The starting design was a helical minibinder of 91 residues that lay with its first and fourth helices against small ribosomal subunit protein bS16 from a Chlamydiota bacterium. Nothing described here was measured: every structure and every effect is a prediction.

Target sequence: MAVKIRLSRTGRRNCSKFRLIAADTRFPRDGRLIENLGSYDPHQVEDSLKAHFDKERVQYWVSVGAELTDSVHDLFRTRFPEILDLIRNRREKQLKKKRED

Starting design: SERERIRAEVLRLHDRYADALEEAGADRAIRALSRELKRFVRGRGYARTIGALEDITDAVERGEEPPERLVDRLLGIMFRLQEAADEEAAQ

Folding the sequences together gives this model.
């Protein structure tokens, strides 16, 4: 089972909100939601209230090979930058293993 | 402030197109939103954002990527525009 971490829209037309989810890559959009990992509300005025991520669960899915969609990667650049370092280190380790084989 | 103007306009544009972006045949909404975002940031020093929006438009025209991936790339661009540089850069 291949997992991606993506954003799923939940708000109304004039007030978009997002859920951060782990989803099965074999299904489009929200078709196989595995786990709700948090929320992002860009309409929140106070910055600390915009994002609520379960960072431990995100780290778990990344540790077992989940990939981030482009939008999640861009959001995490400011909201969860340490996870991007983890992903980079995972990728470098995998490339090194391939060359040694 | 300029940062708040950009944030507000990006939110308005996303909210305006959000339903169409989730429907079958989202190509039209992808092109329209990309064009409006490009027009809004033109002349404001966002050369890389403009390039990314042009890449998305080209990809729609060539049919090389699934529409849902292009919608996700657009969302990422909008987050970068809204998440502005740290407070020192925002001053």
């Amino acid at each position: 089972m291949a997992v991606k971490i993506r954003l799923s829209r939940t708000g109304r037309r004039n007030c978009s909100k997002f859920r951060l989810i782990a989803a099965d890559t074999r299904f489009p959009r929200d078709g196989r939601l595995i786990e709700n990992l948090g929320s992002y509300d860009p309409h929140q005025v106070e910055d600390s209230l915009k994002a609520h991520f379960d960072k431990e669960r995100v780290q778990y899915w990344v540790s077992v090979g989940a990939e981030l969609t482009d939008s999640v990667h861009d959001l995490f650049r400011t909201r969860f930058p340490e996870i991007l370092d983890l992903i980079r280190n995972r990728r470098e380790k995998q490339l090194k293993k391939k060359r040694e084989d | 402030s300029e940062r708040e103007r950009i944030r507000a306009e990006v939110l308005r544009l996303h909210d305006r197109y959000a339903d169409a972006l989730e429907e079958a045949g989202a190509d039209r909404a992808i092109r329209a939103l990309s064009r409006e975002l490009k027009r809004f940031v033109r002349g404001r020093g966002y050369a890389r954002t403009i390039g990314a929006l042009e890449d998305i438009t080209d990809a729609v025209e060539r049919g090389e990527e699934p529409p849902e991936r292009l919608v996700d790339r657009l969302l990422g661009i909008m987050f970068r525009l809204q998440e502005a540089a740290d407070e020192e850069a925002a001053q």

On helix 1, Leu11 rested on the target's Pro42 and His43, Asp15 hydrogen-bonded to its Ser16 and His43, and Asp19 and Glu22 formed salt bridges with its Arg9. On helix 4, Leu75 and Phe79 covered a hydrophobic patch around the target's Leu7 and Phe18, flanked by the binder's polar Asp72, Arg80 and Glu83. Each variant was built on, and compared with, the best design so far, called the template.

## Variant 1

R7T/H14I/G76Q was predicted to be harmless, with no real gain. The binder's Gln76 reached the target's Asp70, Ser71 and Asp74, hydrogen-bonding to the last. However, Thr7 lost the arginine's hydrogen bonds to the target backbone, Ile14 only grazed the target's Phe18, and the binder shifted, parting its Glu22 from the target's Arg9. Gains and losses may have cancelled, and the template stayed.

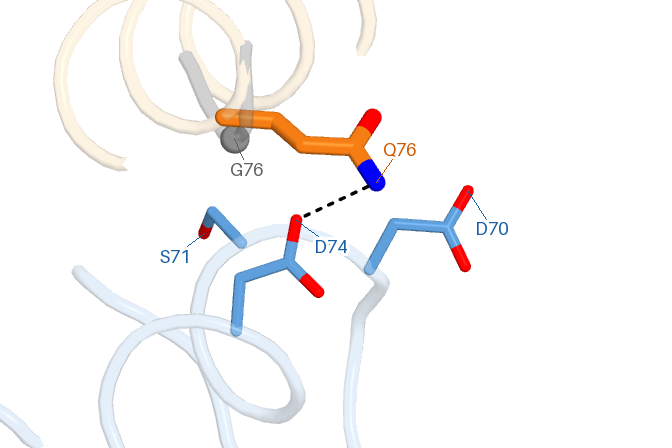
G76Q beside target Asp70, Ser71 and Asp74, with the old side chain gray, the new one orange and target residues blue. Only one of the repeated predictions is pictured each time, with dashes for its possible hydrogen bonds; a bond that most other predictions lack is treated as absent in the text.

## Variant 2

The predicted effect of H14L/D15T/A18R was strongly negative. The binder's Thr15 still touched the target's Asn14 but made none of the aspartate's hydrogen bonds, and Leu14 no longer lay against the target's Phe18. The binder's Arg18 found backbone partners in the target's loop, yet brought a positive charge close to its Arg9. Lost bonds and repulsion could both have contributed.

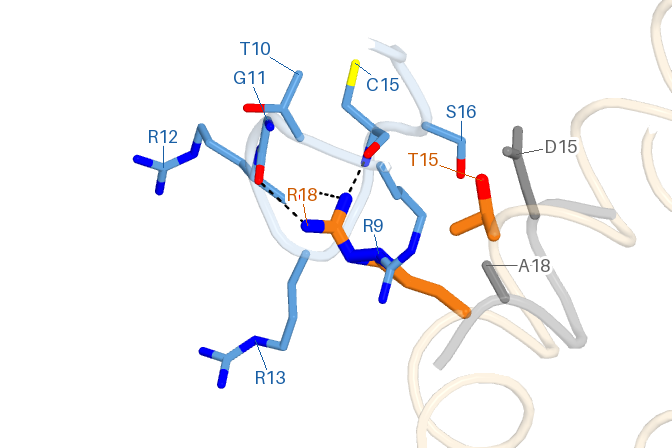
A18R and D15T with target Arg9, Arg13, Cys15 and Ser16.

## Variant 3

M78H/D86E was predicted to be very harmful. Neither binder position had held a steady contact before. His78 now hydrogen-bonded to the target's Tyr40, while the binder's Glu83 lost its own bond to that residue, perhaps through competition. The longer Glu86 approached the target's Asp47, an unfavorable meeting of two acids.

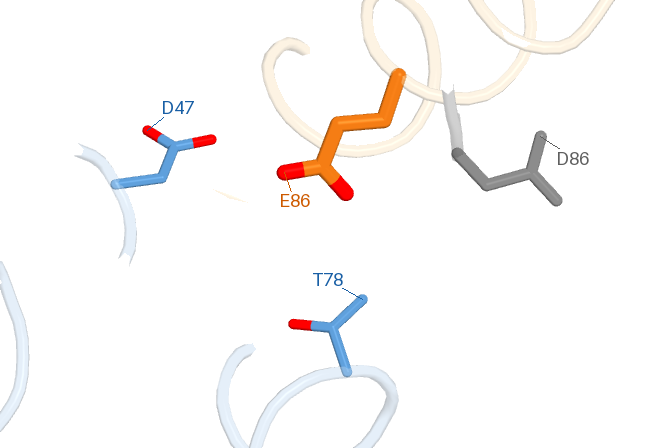
D86E with target Asp47 and Thr78.

## Variant 4

For E22R/E23F/R73H, the predicted effect was large and negative. Reversing the charge at binder position 22 removed its packing and salt bridge with the target's Arg9, and the binder's Asp19 lost its bridge too. Phe23 found no partner, and His73 touched the target's Asp70 as the arginine had. The broken charge pairs were the likeliest cause.

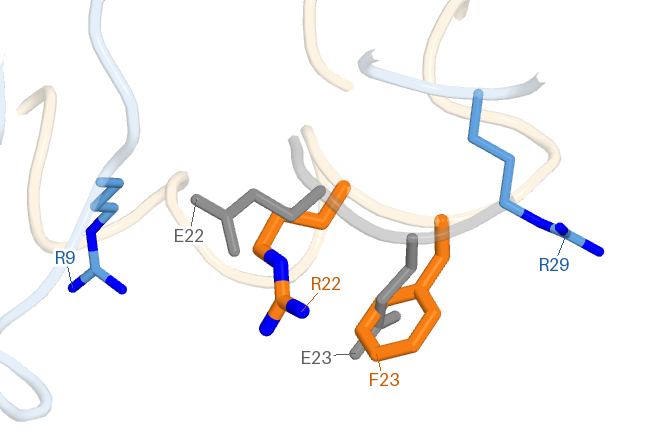
E22R and E23F with target Arg9 and Arg29.

## Variant 5

L75I/Q82D had a negative predicted effect. Isoleucine branches closer to the backbone than leucine, and at binder position 75 it kept the target's Phe18 and Ser71 but no longer reached Leu7. Asp82 replaced a barely engaged glutamine and put a like charge near the target's Asp47. Either mutation could have been costly.

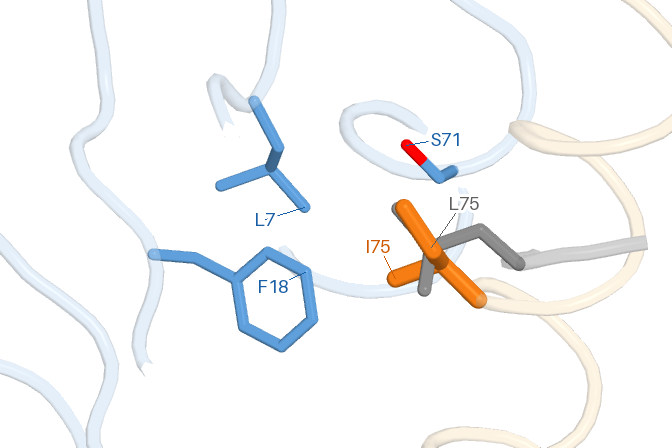
L75I with target Leu7, Phe18 and Ser71.

## Variant 6

The prediction for L11Q/H14L/E83W was strongly negative. On the binder, Gln11 added a hydrogen bond to the target's His43, and Leu14 lay against its Ser16 and Phe18. Trp83 spread over a broad stretch of target but gave up the glutamate's hydrogen bonds to Tyr40 and Thr78 and its salt bridge with Arg79. Wider contact apparently did not make up for specific polar pairing.

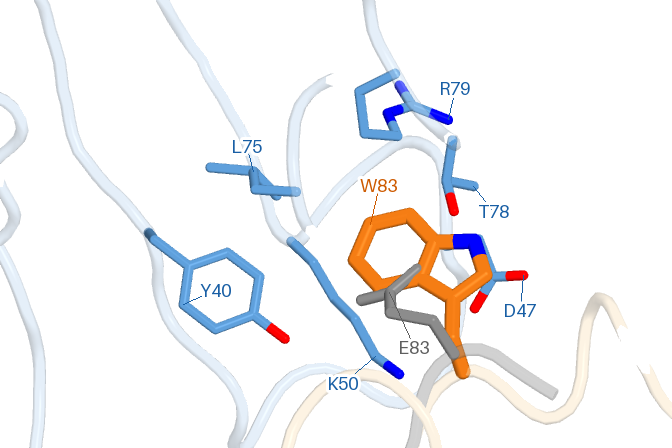
E83W among target Tyr40, Asp47, Lys50, Leu75, Thr78 and Arg79.

## Variant 7

H14Y/A24P/I50V was predicted to be helpful, and it became the template. The binder's Tyr14 sat on the target's Phe18, as the histidine had, while Pro24, in a loop, and Val50, in helix 3, made no steady target contact. The binder's Met78 now also met the target's Phe18, and Glu83 settled against its Tyr40 and Arg79. A larger ring may suit this patch, or the proline may have stiffened the binder; the mutations were not tested separately.

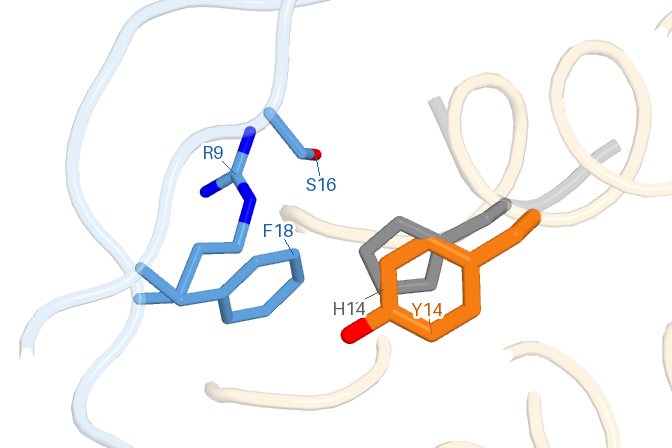
H14Y with target Arg9, Ser16 and Phe18.

## Variant 8

E36D/D86E was predicted to be harmful. Both mutations preserved charge, and neither binder residue touched the target steadily before or after. The binder's Glu83 stopped packing against the target's Tyr40, but the contacts offered little further explanation.

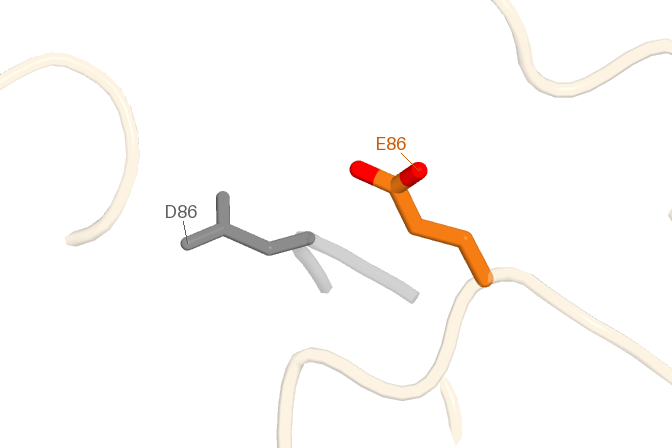
D86E, with the old binder laid onto the new pose and no target residue close enough to draw.

## Variant 9

With E22L/E68L/R73Y, the predicted effect was negative. Binder position 22 traded its salt bridge with the target's Arg9 for a backbone hydrogen bond to Arg29. Leu68 picked up the target's Arg6, while Tyr73 hardly reached its Asp70. The binder shifted, and its Asp15 lost bonds to the target's His43 and Ser16 backbone. Removing these charges may have unsettled the placement of helix 1.

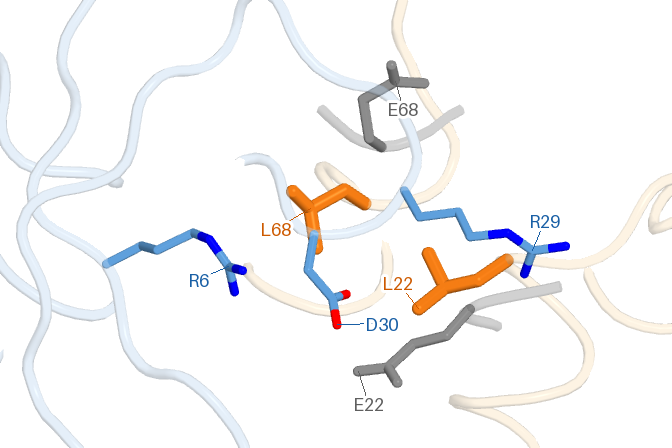
E22L and E68L with target Arg6, Arg29 and Asp30, the old binder laid onto the new pose.

## Variant 10

E22D/R80W/E83S was predicted to do considerable harm. The binder's shorter Asp22 kept the salt bridge with the target's Arg9, though not the packing. Trp80 leaned on the target's Arg77 instead of pairing with Asp74, and Ser83 touched only its Thr78, losing Tyr40, Leu75 and Arg79. Helix 4 thus gave up two salt bridges, which probably mattered.

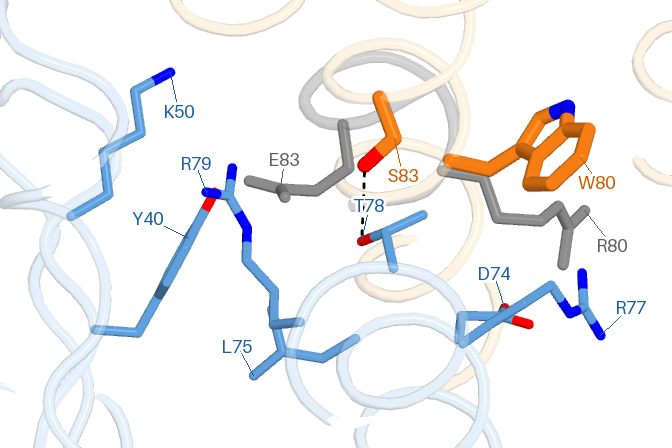
E83S and R80W with target Tyr40, Asp74, Arg77, Thr78 and Arg79.

## Variant 11

The predicted effect of S34A/V41I/Q82L was neutral, so the template was kept. Binder positions 34 and 41, in helix 2, stayed clear of the target, and Leu82 only brushed the target's Tyr40 and Pro42, much like the glutamine. A new salt bridge between the binder's Arg73 and the target's Asp70 brought no evident benefit.

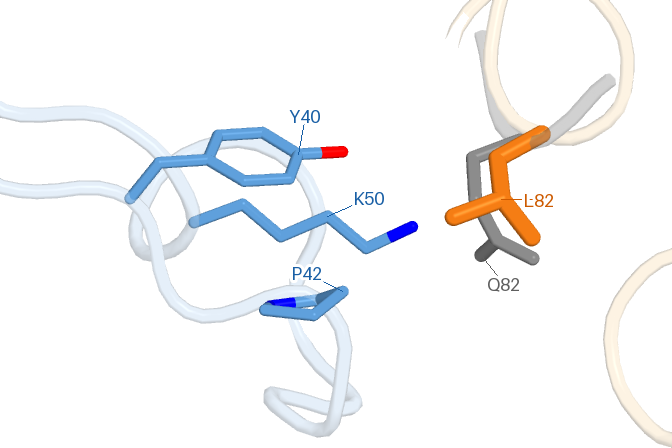
Q82L with target Tyr40, Pro42 and Lys50.

## Variant 12

R16F/E68H/D72N had a strongly negative predicted effect. The binder's Asn72 kept the aspartate's hydrogen bonds to the target's Asp70 and Ser71 while removing a like-charge approach to Asp70. Phe16 and His68 made no steady contact, and the binder's Glu22 lost its packing on the target's Arg9. These modest changes did not explain so large a setback.

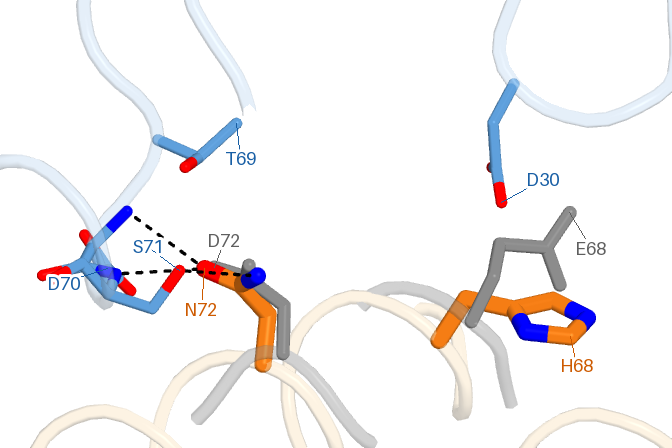
D72N and E68H with target Asp30, Thr69, Asp70 and Ser71.

## Variant 13

E36D/G51R was predicted to be harmless but no improvement, leaving the template in place. Both binder residues lay away from the target, in helices 2 and 3, and no contact changed. The tolerance of E36D here hinted that D86E had been the liability in variant 8.

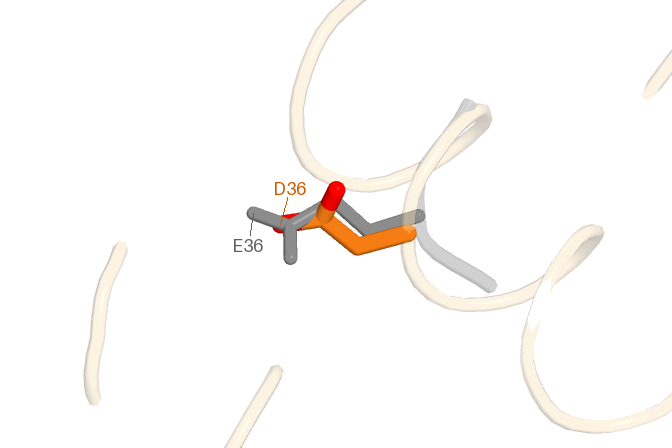
E36D, with no target residue close enough to draw.

## Variant 14

The predicted effect of L11K/L75M/F79M was severely negative. The binder's Lys11 left the target's Pro42 and His43 for Asn14. Both methionines still reached the target's Leu7 and Phe18 but lost Ser71, and Met79 also lost the target's Leu75. The binder shifted, loosening the hold of its Tyr14 and Asp15. A charge in place of leucine and two flexible side chains may have defined the fit less well.

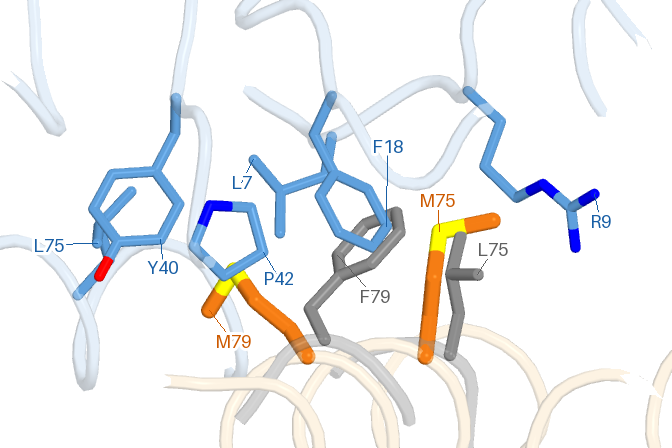
F79M and L75M with target Leu7, Phe18, Tyr40 and Leu75, the old binder laid onto the new pose.

## Variant 15

D19S/F79I had a positive predicted effect and was carried forward as the template. The binder's Ser19 gave up the salt bridge with the target's Arg9. The smaller Ile79 withdrew from the target's Leu7, Phe18 and Ser71, kept its Tyr40 and Leu75, and added Asp74, while the binder's Glu83 hydrogen-bonded to the target's Thr78. Both mutated positions lost contacts, so an easier fit of helix 4 was a possible, unproven explanation.

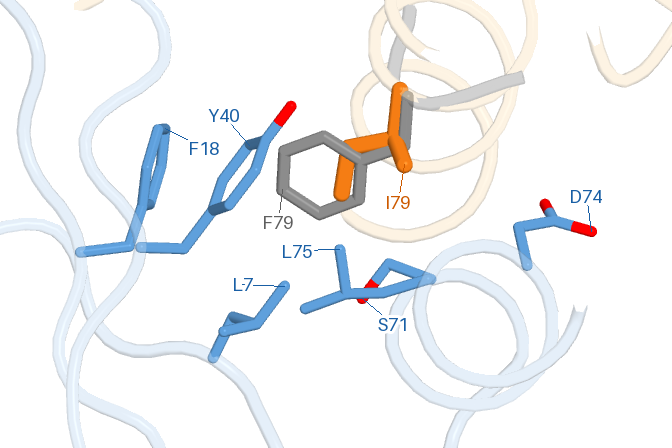
F79I with target Leu7, Phe18, Tyr40, Asp74 and Leu75.

## Variant 16

D15S/I79F was predicted to be very harmful. The binder's Ser15 kept one hydrogen bond to the target's Ser16 but lost those to the Ser16 backbone and His43. Phe79 recovered its former contacts, while the binder's Arg80 lost its salt bridge with the target's Asp74. Since earlier templates had carried Phe79, the loss of Asp15 probably contributed, although the reversal may have too.

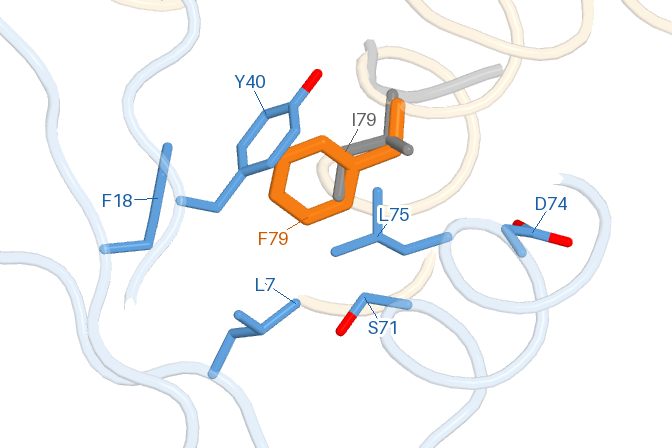
I79F with target Leu7, Phe18, Tyr40, Ser71, Asp74 and Leu75.

## Variant 17

For D15F/L75F, the predicted effect was strongly negative. No reliable binding arrangement emerged, so the new contacts were unknown. A phenyl ring could not supply the hydrogen bonds of the binder's Asp15, and a second ring may have been too bulky where its Leu75 had met the target's Leu7 and Phe18.

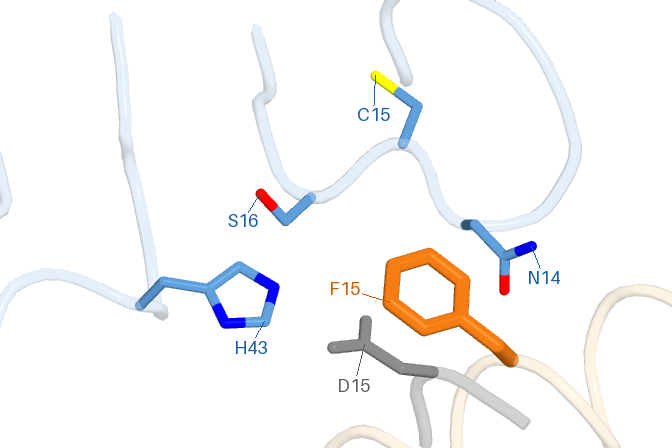
D15F with target Asn14, Cys15, Ser16 and His43.

## Variant 18

G76V/I77F/M78R was predicted to be highly harmful, and the binder could not be placed with any certainty. Its Gly76 and Ile77 had just skirted the target's Asp74, and Met78 had rested on the target's Phe18. Added bulk and a charge beside that hydrophobic ring might have disrupted helix 4's fit.

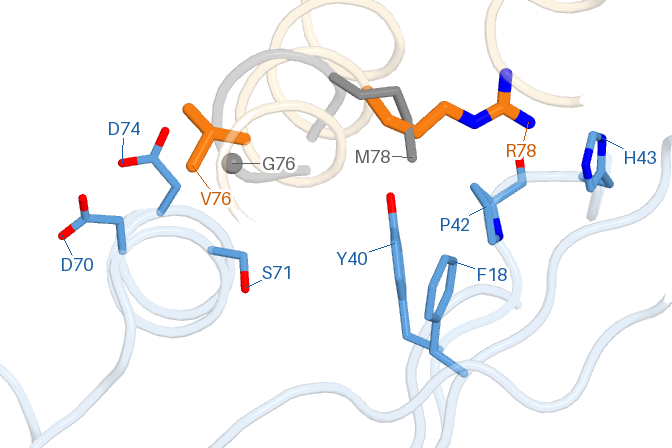
M78R and G76V with target Phe18, Tyr40, Ser71 and Asp74.

## The resulting design

The best design overall was variant 15, which carried H14Y/D19S/A24P/I50V/F79I. It was predicted to be far better than the start, with a confidently modelled interface.

Final design: SERERIRAEVLRLYDRYASALEEPGADRAIRALSRELKRFVRGRGYARTVGALEDITDAVERGEEPPERLVDRLLGIMIRLQEAADEEAAQ

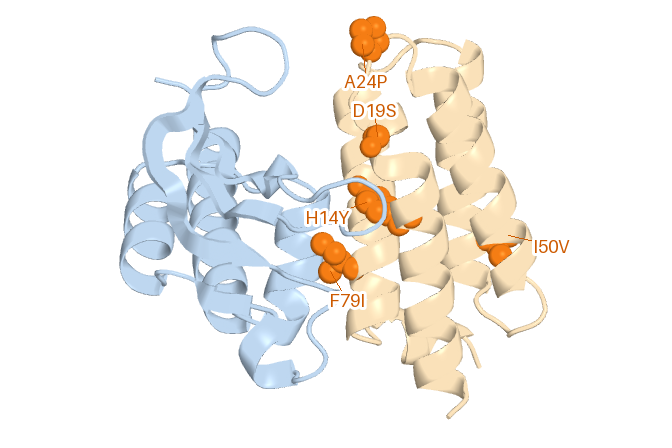
The whole final complex, with the target pale blue, the binder pale orange and side chains that differ from the start as orange spheres.

## What the target wants

The predictions favored a hydrophobic center with well-paired polar edges, though mutations always came in groups, leaving individual preferences inferred. At the center, the binder's Tyr14, Leu75 and Met78 shared the target's Phe18, the compact Ile79 met the target's Tyr40 and Leu75, and Leu11 covered its Pro42 and His43.

At the edges, the favored binder had Asp15 bonding to the target's Ser16 and His43, Glu22 against its Arg9, Asp72 at its Thr69 to Ser71, Arg80 paired with its Asp74, and Glu83 joining its Tyr40, Thr78 and Arg79. Every variant that replaced one of these five fared worse, whereas the salt bridge from Asp19 was dispensable.

The predictions argued against positive charge near the target's Arg9, extra acids near its Asp47, charges on the hydrophobic center, and large aromatics in place of the polar anchors. Additional contacts were no guarantee of a better design.